Q: The target is an Fe-S metabolism associated domain-containing protein from Alphaproteobacteria, and the starting design is a 76-residue minibinder.

Target: MDAGVGFVAYVGCGAHRIGFNRTRVVIMTFEQIKDMLAMVDAPADKLEMVMDLGAHMPPPPADAVCGDIVGCASHAEICSKGNHFYGRADSALVRGIVAIMTAMVDGRSPDEIKKMDLAGTFSALGLPLGAGRLNGVNSMIRFLQNL

Starting design: SRKVWEEMLKKMKDIFKKHGVSDRIQHLLVKTYAQFVNDYEAKDEEELKRVSERFVREMEQAIKDGDAENFSFNPN

This is the structural model for those sequences.
Amino acid sequence: MDAGVGFVAYVGCGAHRIGFNRTRVVIMTFEQIKDMLAMVDAPADKLEMVMDLGAHMPPPPADAVCGDIVGCASHAEICSKGNHFYGRADSALVRGIVAIMTAMVDGRSPDEIKKMDLAGTFSALGLPLGAGRLNGVNSMIRFLQNL
Amino acid sequence: SRKVWEEMLKKMKDIFKKHGVSDRIQHLLVKTYAQFVNDYEAKDEEELKRVSERFVREMEQAIKDGDAENFSFNPN
Repeated sequence: MDAGVGFVAYVGCGAHRIGFNRTRVVIMTFEQIKDMLAMVDAPADKLEMVMDLGAHMPPPPADAVCGDIVGCASHAEICSKGNHFYGRADSALVRGIVAIMTAMVDGRSPDEIKKMDLAGTFSALGLPLGAGRLNGVNSMIRFLQNL
Repeated sequence: SRKVWEEMLKKMKDIFKKHGVSDRIQHLLVKTYAQFVNDYEAKDEEELKRVSERFVREMEQAIKDGDAENFSFNPN
């Protein structure tokens, strides 16, 4: 047990929250995400990166206020605490999309979000999404702009 | 710190092209750098740049050694 406290032993590998890559949650800003996606030309590789972003999305704090995203084929939630945003989703790709959408608006007030061109900003990422996933993105945008 | 991020990412892109680094390894290394930049409490931008330049040099050495997948960075 590297964490040094007894109760931490019951959390397994997660008890070792240090600067190593093993259990660390990666929080990338939207501008960092955008720059990373722009490095890759192949659309299928972009989707793989999106799924990886979702796999490393930090969980919402227990006291965050969450709302279900209506119109997504799979379960998706966006949660907020103050002007910080979090999310959950069942499918790997939707989870990655939620990670991107929450990063896009994180730190902004409801009034600021309402003025943003979220659809244009998202479409500029060049992700090859089908109609069902695009409907999900539009539902997330409506949710974020009606806080 | 946005200036340092952009400068280092440009340097990293050049290194990836120079050595023919696969997309998977590029993603891994950029994520590792993002983790470092987001967590490191530099005194000022000059320190952040100096430590970031060391990151890039050690990353390139790991690429040359064929050990990029296991690359980790100790800022101290």

How does the binder sit?

A: It presents two helices. On the first, Arg2 and Trp5 meet the target around Glu31, Gln32 and Asp35, while Leu9, Lys13 and Phe16 gather around target Met39. The second runs across target Met49, Met36 and Met28 to a strand, where binder Asn38 hydrogen-bonds to the backbone of target Ile27. These structures, like every change in binding that follows, are computed rather than measured.

Q: Is p.Leu9Arg predicted to be good or bad for binding?

A: Very bad. The binder's Leu9, in the first helix, rests against target Asp35 and Met39. With arginine, no reliable bound arrangement emerges. Although it could in principle pair with the aspartate, its charge probably sits poorly against the methionine.

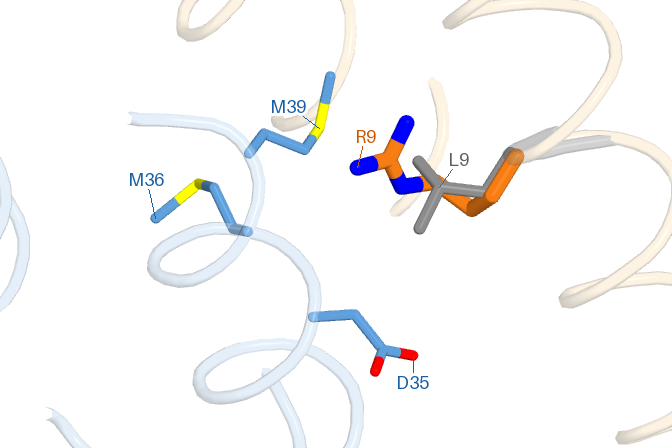
Binder p.Leu9Arg is overlaid on the earlier pose near target Asp35, Met36 and Met39, with the old side chain gray, the new one orange and target residues blue. Throughout, dashed lines are the polar contacts of just the one model drawn; the text counts only contacts that most of the models share.

Q: Does the p.Trp5Thr mutant hold on to the target more tightly?

A: Seemingly not; its predicted grip loosens sharply. The first-helix tryptophan lies against target Gln32 and hydrogen-bonds to Asp35, whereas the mutant cannot be placed with confidence. Threonine is presumably too short to supply either the broad surface or the hydrogen bond.

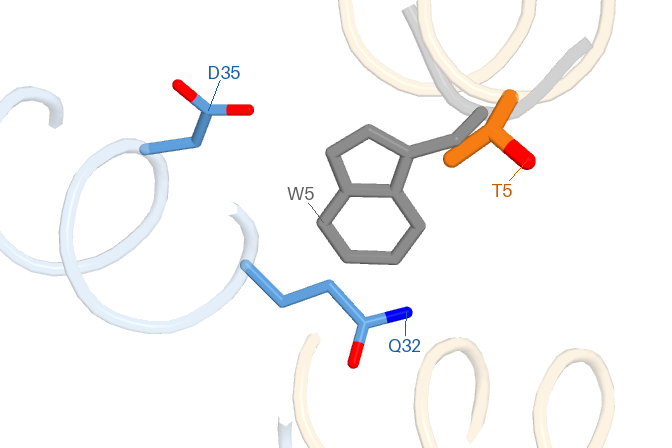
Binder p.Trp5Thr is laid onto the earlier pose beside target Gln32 and Asp35.

Q: Could p.Asp39Thr cost the binder some of its grip?

A: No, the computed grip tightens, and this becomes the best design so far. The second-helix aspartate forms a salt bridge with target Arg24, while threonine only grazes target Val25. Binder Gln35 also moves its contact from target Val26 to Ile27. A neutral residue may let the helix settle better along the strand, though the contacts alone don't explain the gain.

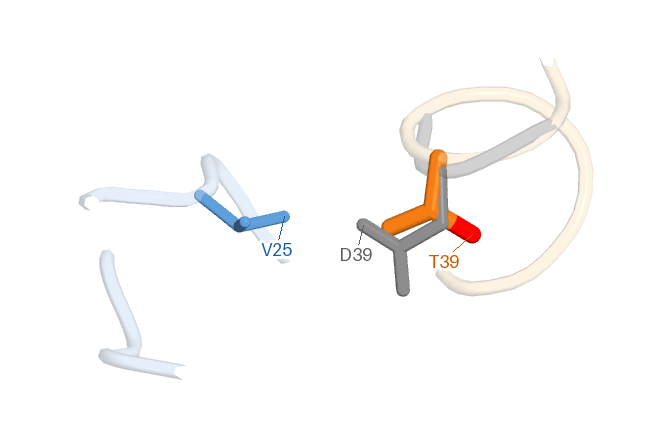
Binder p.Asp39Thr appears near target Val25, with the old binder laid onto the new pose.

Q: With that threonine kept, is p.His27Phe good or bad for binding?

A: Very good, by the prediction, so it is carried forward too. In the best design so far, this second-helix histidine touches target Met36, Met49 and Asp52, and hydrogen-bonds to that aspartate. Phenylalanine keeps the same neighbors without the hydrogen bond. Methionine's flexible, sulfur-containing side chain fits well against aromatic rings, and a larger, nonpolar ring is probably worth more here than the polar link.

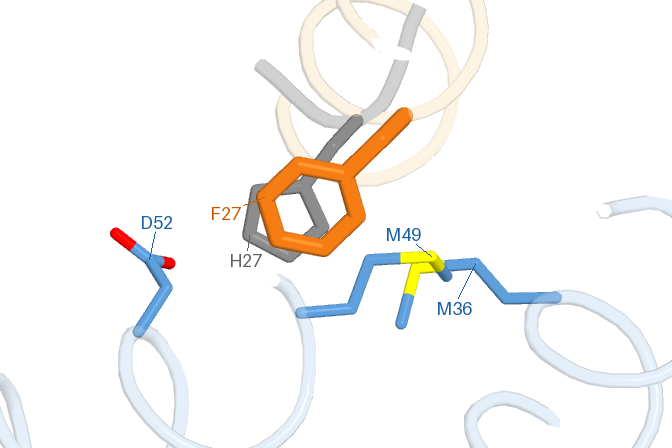
Binder p.His27Phe is shown with target Met36, Met49 and Asp52.

Q: Does the p.Ala34Thr/p.Glu41Gln mutant hold on more tightly?

A: Seemingly not; its modelled grip is far looser. Binder Ala34, in the second helix, sits against target Met28, and threonine also reaches target Gln32. The binder's loop position 41 makes no lasting contact either way. Elsewhere, binder Lys31 gains contacts with target Met36 and His56, but target Asp35 loses its hydrogen bond from binder Trp5 and its contact with binder Leu9. Crowding by the branched threonine is plausible, although the two mutations aren't separated.

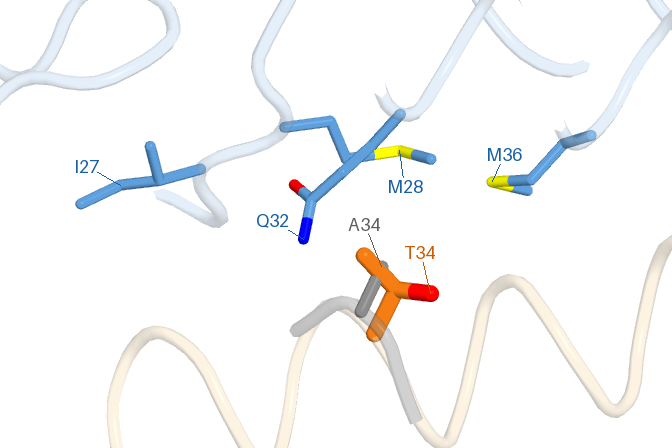
Binder p.Ala34Thr is shown among target Ile27, Met28, Gln32 and Met36.

Q: Could p.Glu6Leu cost the binder some grip?

A: No, the predicted grip stays about as before, and the mutation isn't kept. The first-helix glutamate has no steady partner, and leucine merely brushes target Asp35. Binder Asp23 and Phe27 lose touch with target Val40 and Met36, respectively, with little apparent consequence.

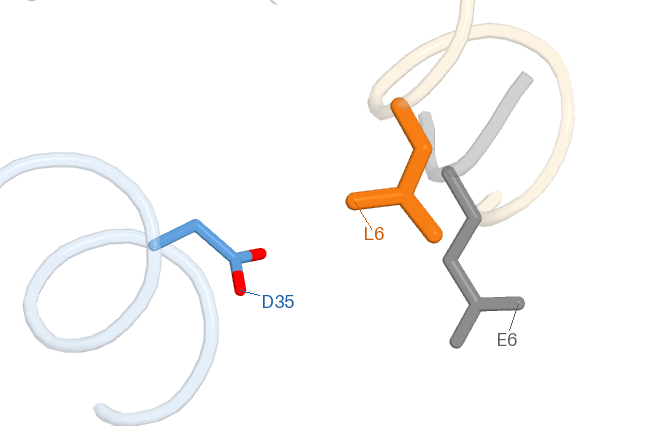
Binder p.Glu6Leu is shown beside target Asp35.

Q: Good or bad for predicted binding: p.Lys64Glu?

A: Neither, so the lysine stays. This position is on the binder's third helix, and neither side chain engages the target, which probably explains why reversing the charge matters so little.

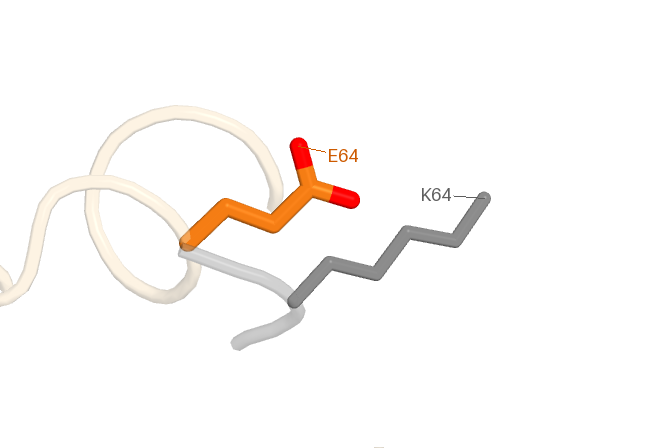
Binder p.Lys64Glu is shown with no target residue close enough to draw.

Q: Does the p.Phe27Arg mutant grip the target more firmly?

A: Seemingly not; the computed hold is much weaker. Arginine still touches target Met49 and reaches Val40, but gives up the ring's contacts with target Met36 and Asp52. The binder shifts, and its Asp23 leaves target Val40 and Asp45. Despite the nearby acids, this spot appears to prefer a nonpolar ring to a positive charge.

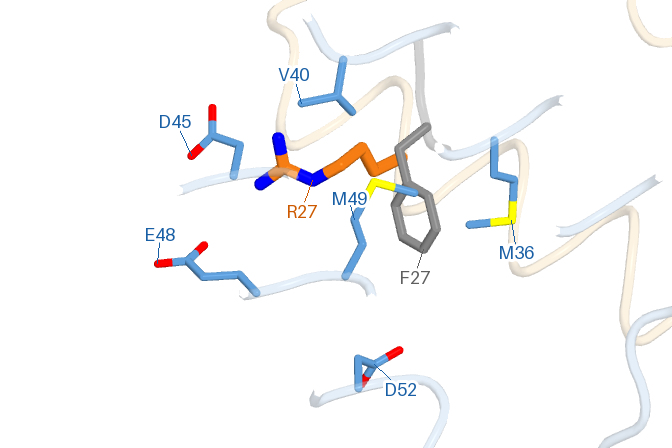
Binder p.Phe27Arg is shown with target Met36, Val40, Met49 and Asp52.

Q: Could p.Ala34Phe weaken the binder's hold?

A: Yes, the predicted hold loosens greatly. Like threonine, phenylalanine extends beyond target Met28 to Gln32. The binder moves, its Arg2 gaining a salt bridge to target Glu31 but also approaching the like-charged target Lys34. The ring probably wedges apart surfaces that alanine allows to lie close.

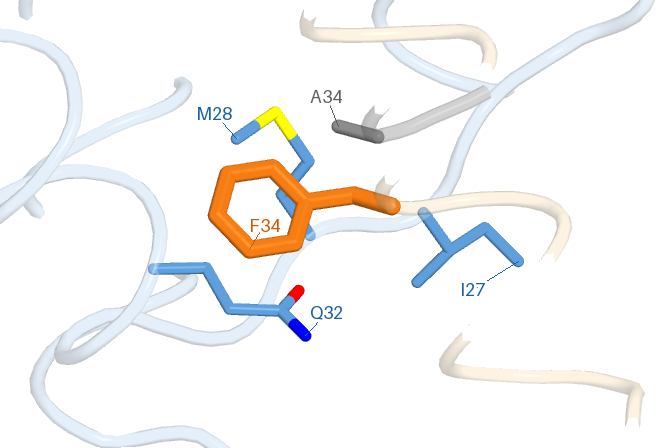
Binder p.Ala34Phe is shown with target Ile27, Met28 and Gln32.

Q: Is p.Phe27Lys good or bad for binding?

A: Very bad, the prediction says. Where phenylalanine nestles against target Met36, Met49 and Asp52, lysine yields no trustworthy complex. As with arginine, a flexible, charged chain seems a poor substitute for a ring among methionines.

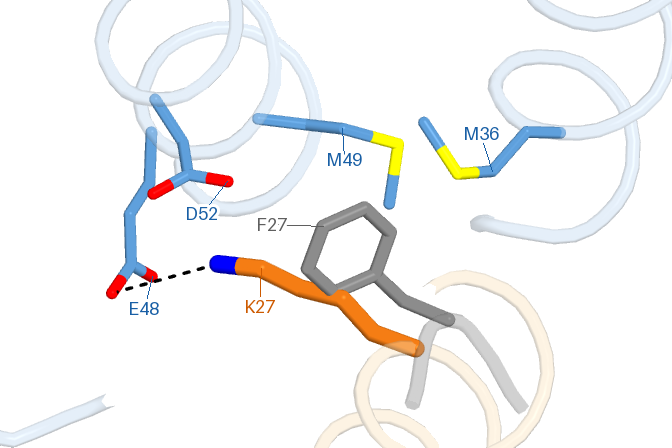
Binder p.Phe27Lys is shown with target Met36, Glu48, Met49 and Asp52.

Q: Does the p.Trp5Leu/p.Ala34Thr mutant hold on more tightly?

A: Seemingly not; its expected grip is far weaker, and its placement is uncertain. Leucine cannot make tryptophan's hydrogen bond to target Asp35, and threonine adds bulk where alanine meets target Met28. Either mutation, or both, could be responsible.

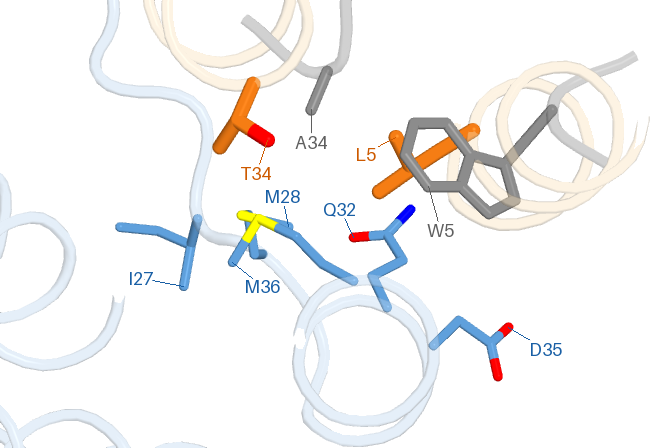
Binder p.Trp5Leu/p.Ala34Thr is shown with target Ile27, Met28, Gln32, Asp35 and Met36.

Q: Could p.Ala34Met cost the binder some of its grip?

A: Yes, a great deal in the model. Alanine fits against target Met28, but the methionine mutant finds no convincing way to dock. Since even a flexible, nonpolar side chain fares badly, the limit here is probably space.

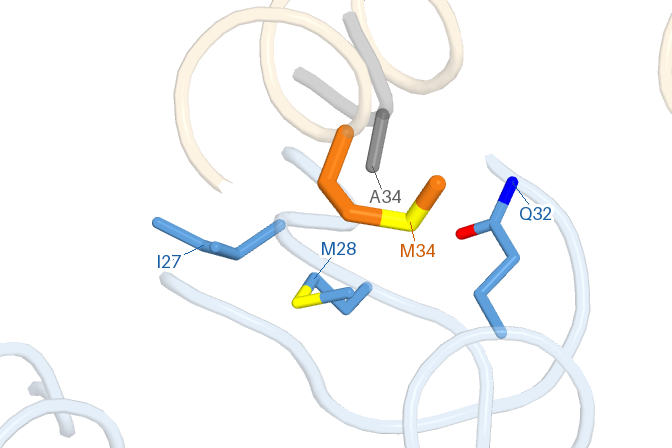
Binder p.Ala34Met is overlaid on the earlier pose near target Ile27, Met28 and Gln32.

Q: Good or bad for binding: p.Gln26Glu?

A: Bad, by a wide predicted margin. This second-helix glutamine leans on target Met39, which glutamate scarcely reaches. The binder repositions, and its Asp23 loses target Val40 and Asp45. The two side chains are nearly the same size, so the likely trouble is an added negative charge beside a methionine on an already acidic surface.

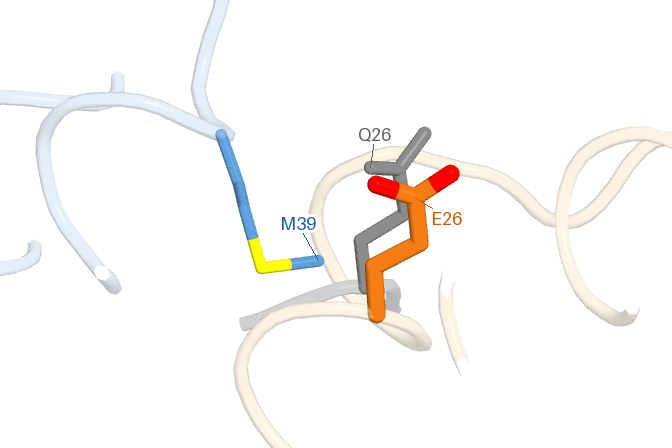
Binder p.Gln26Glu is shown beside target Met39.

Q: Does the p.Asn38Phe/p.Thr39Tyr mutant bind more tightly?

A: Seemingly not; predicted binding falls steeply, with no dependable bound structure. Binder Asn38 hydrogen-bonds to target Gln32 and the backbone of target Ile27, which a phenylalanine side chain cannot do. Tyrosine puts another large ring where threonine just skims target Val25. Lost hydrogen bonds and crowding are both plausible causes.

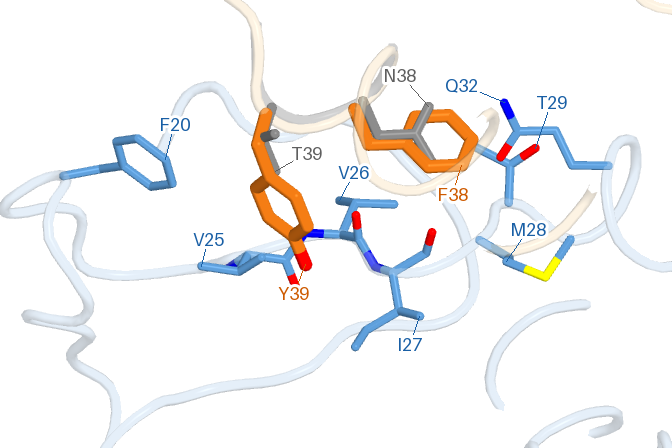
Binder p.Asn38Phe/p.Thr39Tyr is laid onto the earlier pose near target Val25, Val26, Ile27 and Gln32.

Q: Could p.Glu41Leu loosen the binder's grip?

A: No, the computed grip is about the same, and the best design so far stands. The binder sits somewhat differently, but neither side chain at this loop position keeps steady contact with the target, so leucine apparently has nothing to bury itself against.

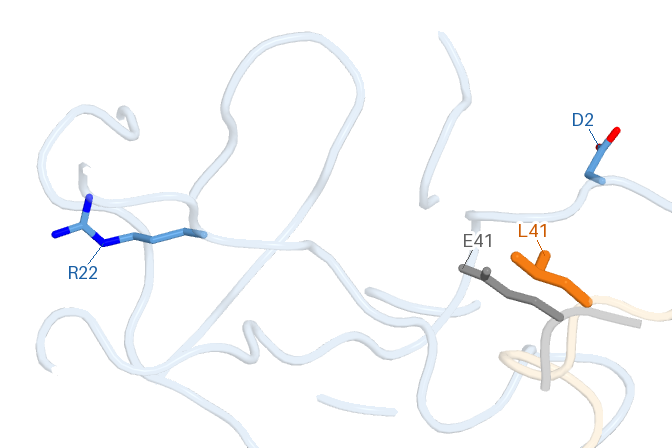
Binder p.Glu41Leu is shown with target Asp2 and Arg22.

Q: Is p.Lys31Glu expected to be good or bad for binding?

A: Neither good nor bad, and it isn't kept. The second-helix lysine forms a salt bridge with target Asp52. Glutamate faces that aspartate with a like charge, but in a shifted pose it pairs with target Arg24, hydrogen-bonds to target His56 and touches target Val26 and Met36. These gains may offset the loss, which suggests the original salt bridge is replaceable.

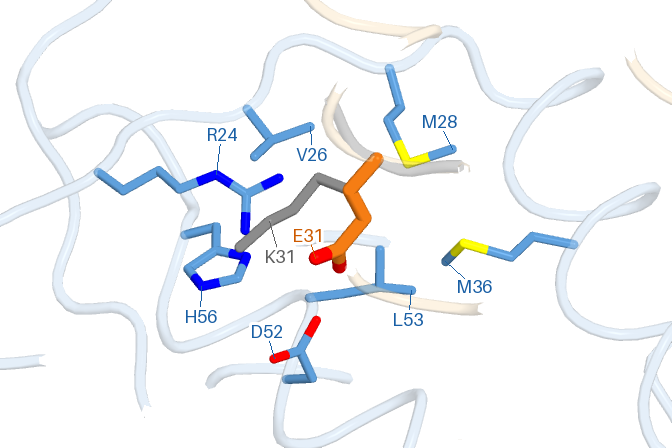
Binder p.Lys31Glu appears with target Arg24, Val26, Met36, Asp52 and His56, with the old binder laid onto the new pose.

Q: Does the p.Asp23Ile/p.Lys31Leu mutant hold on to the target more tightly?

A: Seemingly yes; its predicted grip is far tighter, making it the best design so far. Binder Asp23, in the second helix, touches target Val40 and the like-charged Asp45. Isoleucine keeps those neighbors without the repulsion and adds target Glu48 and Met49. Binder Leu31 trades the salt bridge with target Asp52 for contact with target Ile27, Met28 and His56.

As the pose adjusts, binder Lys13 pairs with target Asp41, and binder Phe27 reaches target His56. Relieving repulsion and covering more nonpolar surface probably help, but neither mutation can be credited alone.

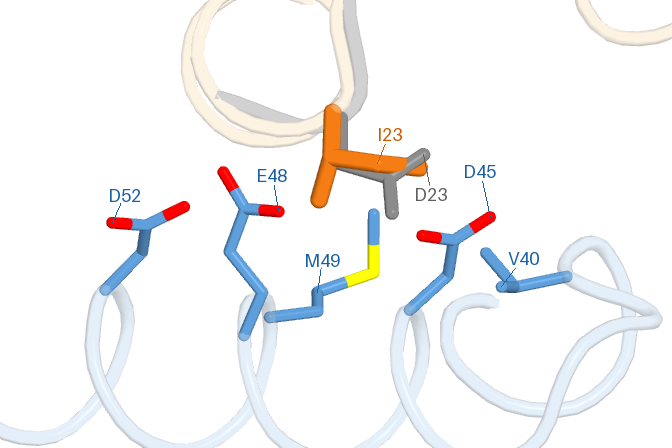
Binder p.Asp23Ile appears with target Val40, Asp45, Glu48 and Met49, with the old binder laid onto the new pose.

Q: Which design ranks highest overall?

A: The one carrying p.Asp23Ile/p.His27Phe/p.Lys31Leu/p.Asp39Thr. It is predicted to bind far better than the starting design, and its interface is modelled with confidence.

Final design: SRKVWEEMLKKMKDIFKKHGVSIRIQFLLVLTYAQFVNTYEAKDEEELKRVSERFVREMEQAIKDGDAENFSFNPN

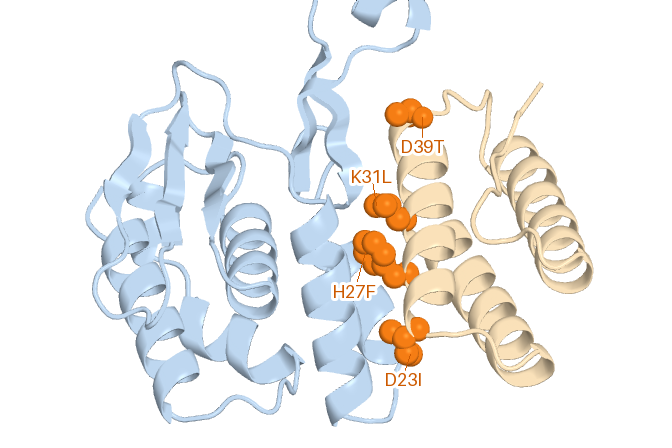
The whole final complex is shown with the target pale blue, the binder pale orange and the side chains that differ from the start as orange spheres.

Q: What does this target want from a binder?

A: The predictions favor nonpolar cover for the target's Met28, Met36, Met39 and Met49. On the binder's second helix, that means an aromatic Phe27, the clearest single gain, flanked by the aliphatic Ile23 and Leu31, which are supported as a pair. Binder Ala34 is best left small. On the binder's first helix, the predictions favor nonpolar Leu9 and the large, hydrogen-bonding Trp5. Binder Phe16 and Val30 also cover methionines, though no mutant tests them.

Polar contacts appear to help at particular spots. Binder Asn38 ties into the target's strand, binder Arg2 and Lys13 pair with target Asp35 and Asp41, and neutral side chains are preferred to acidic ones at binder positions 26 and 39. A salt bridge is not automatically worth keeping, since the highest-ranked design gives up those to target Arg24 and Asp52.

On the binder, the predictions argue against positive charge at 9 or 27, negative charge at 26, a small residue at 5, extra bulk at 34, and large rings at 38 and 39 together. The single mutations at binder positions 6, 41 and 64, at or beyond the edge of the interface, make little predicted difference.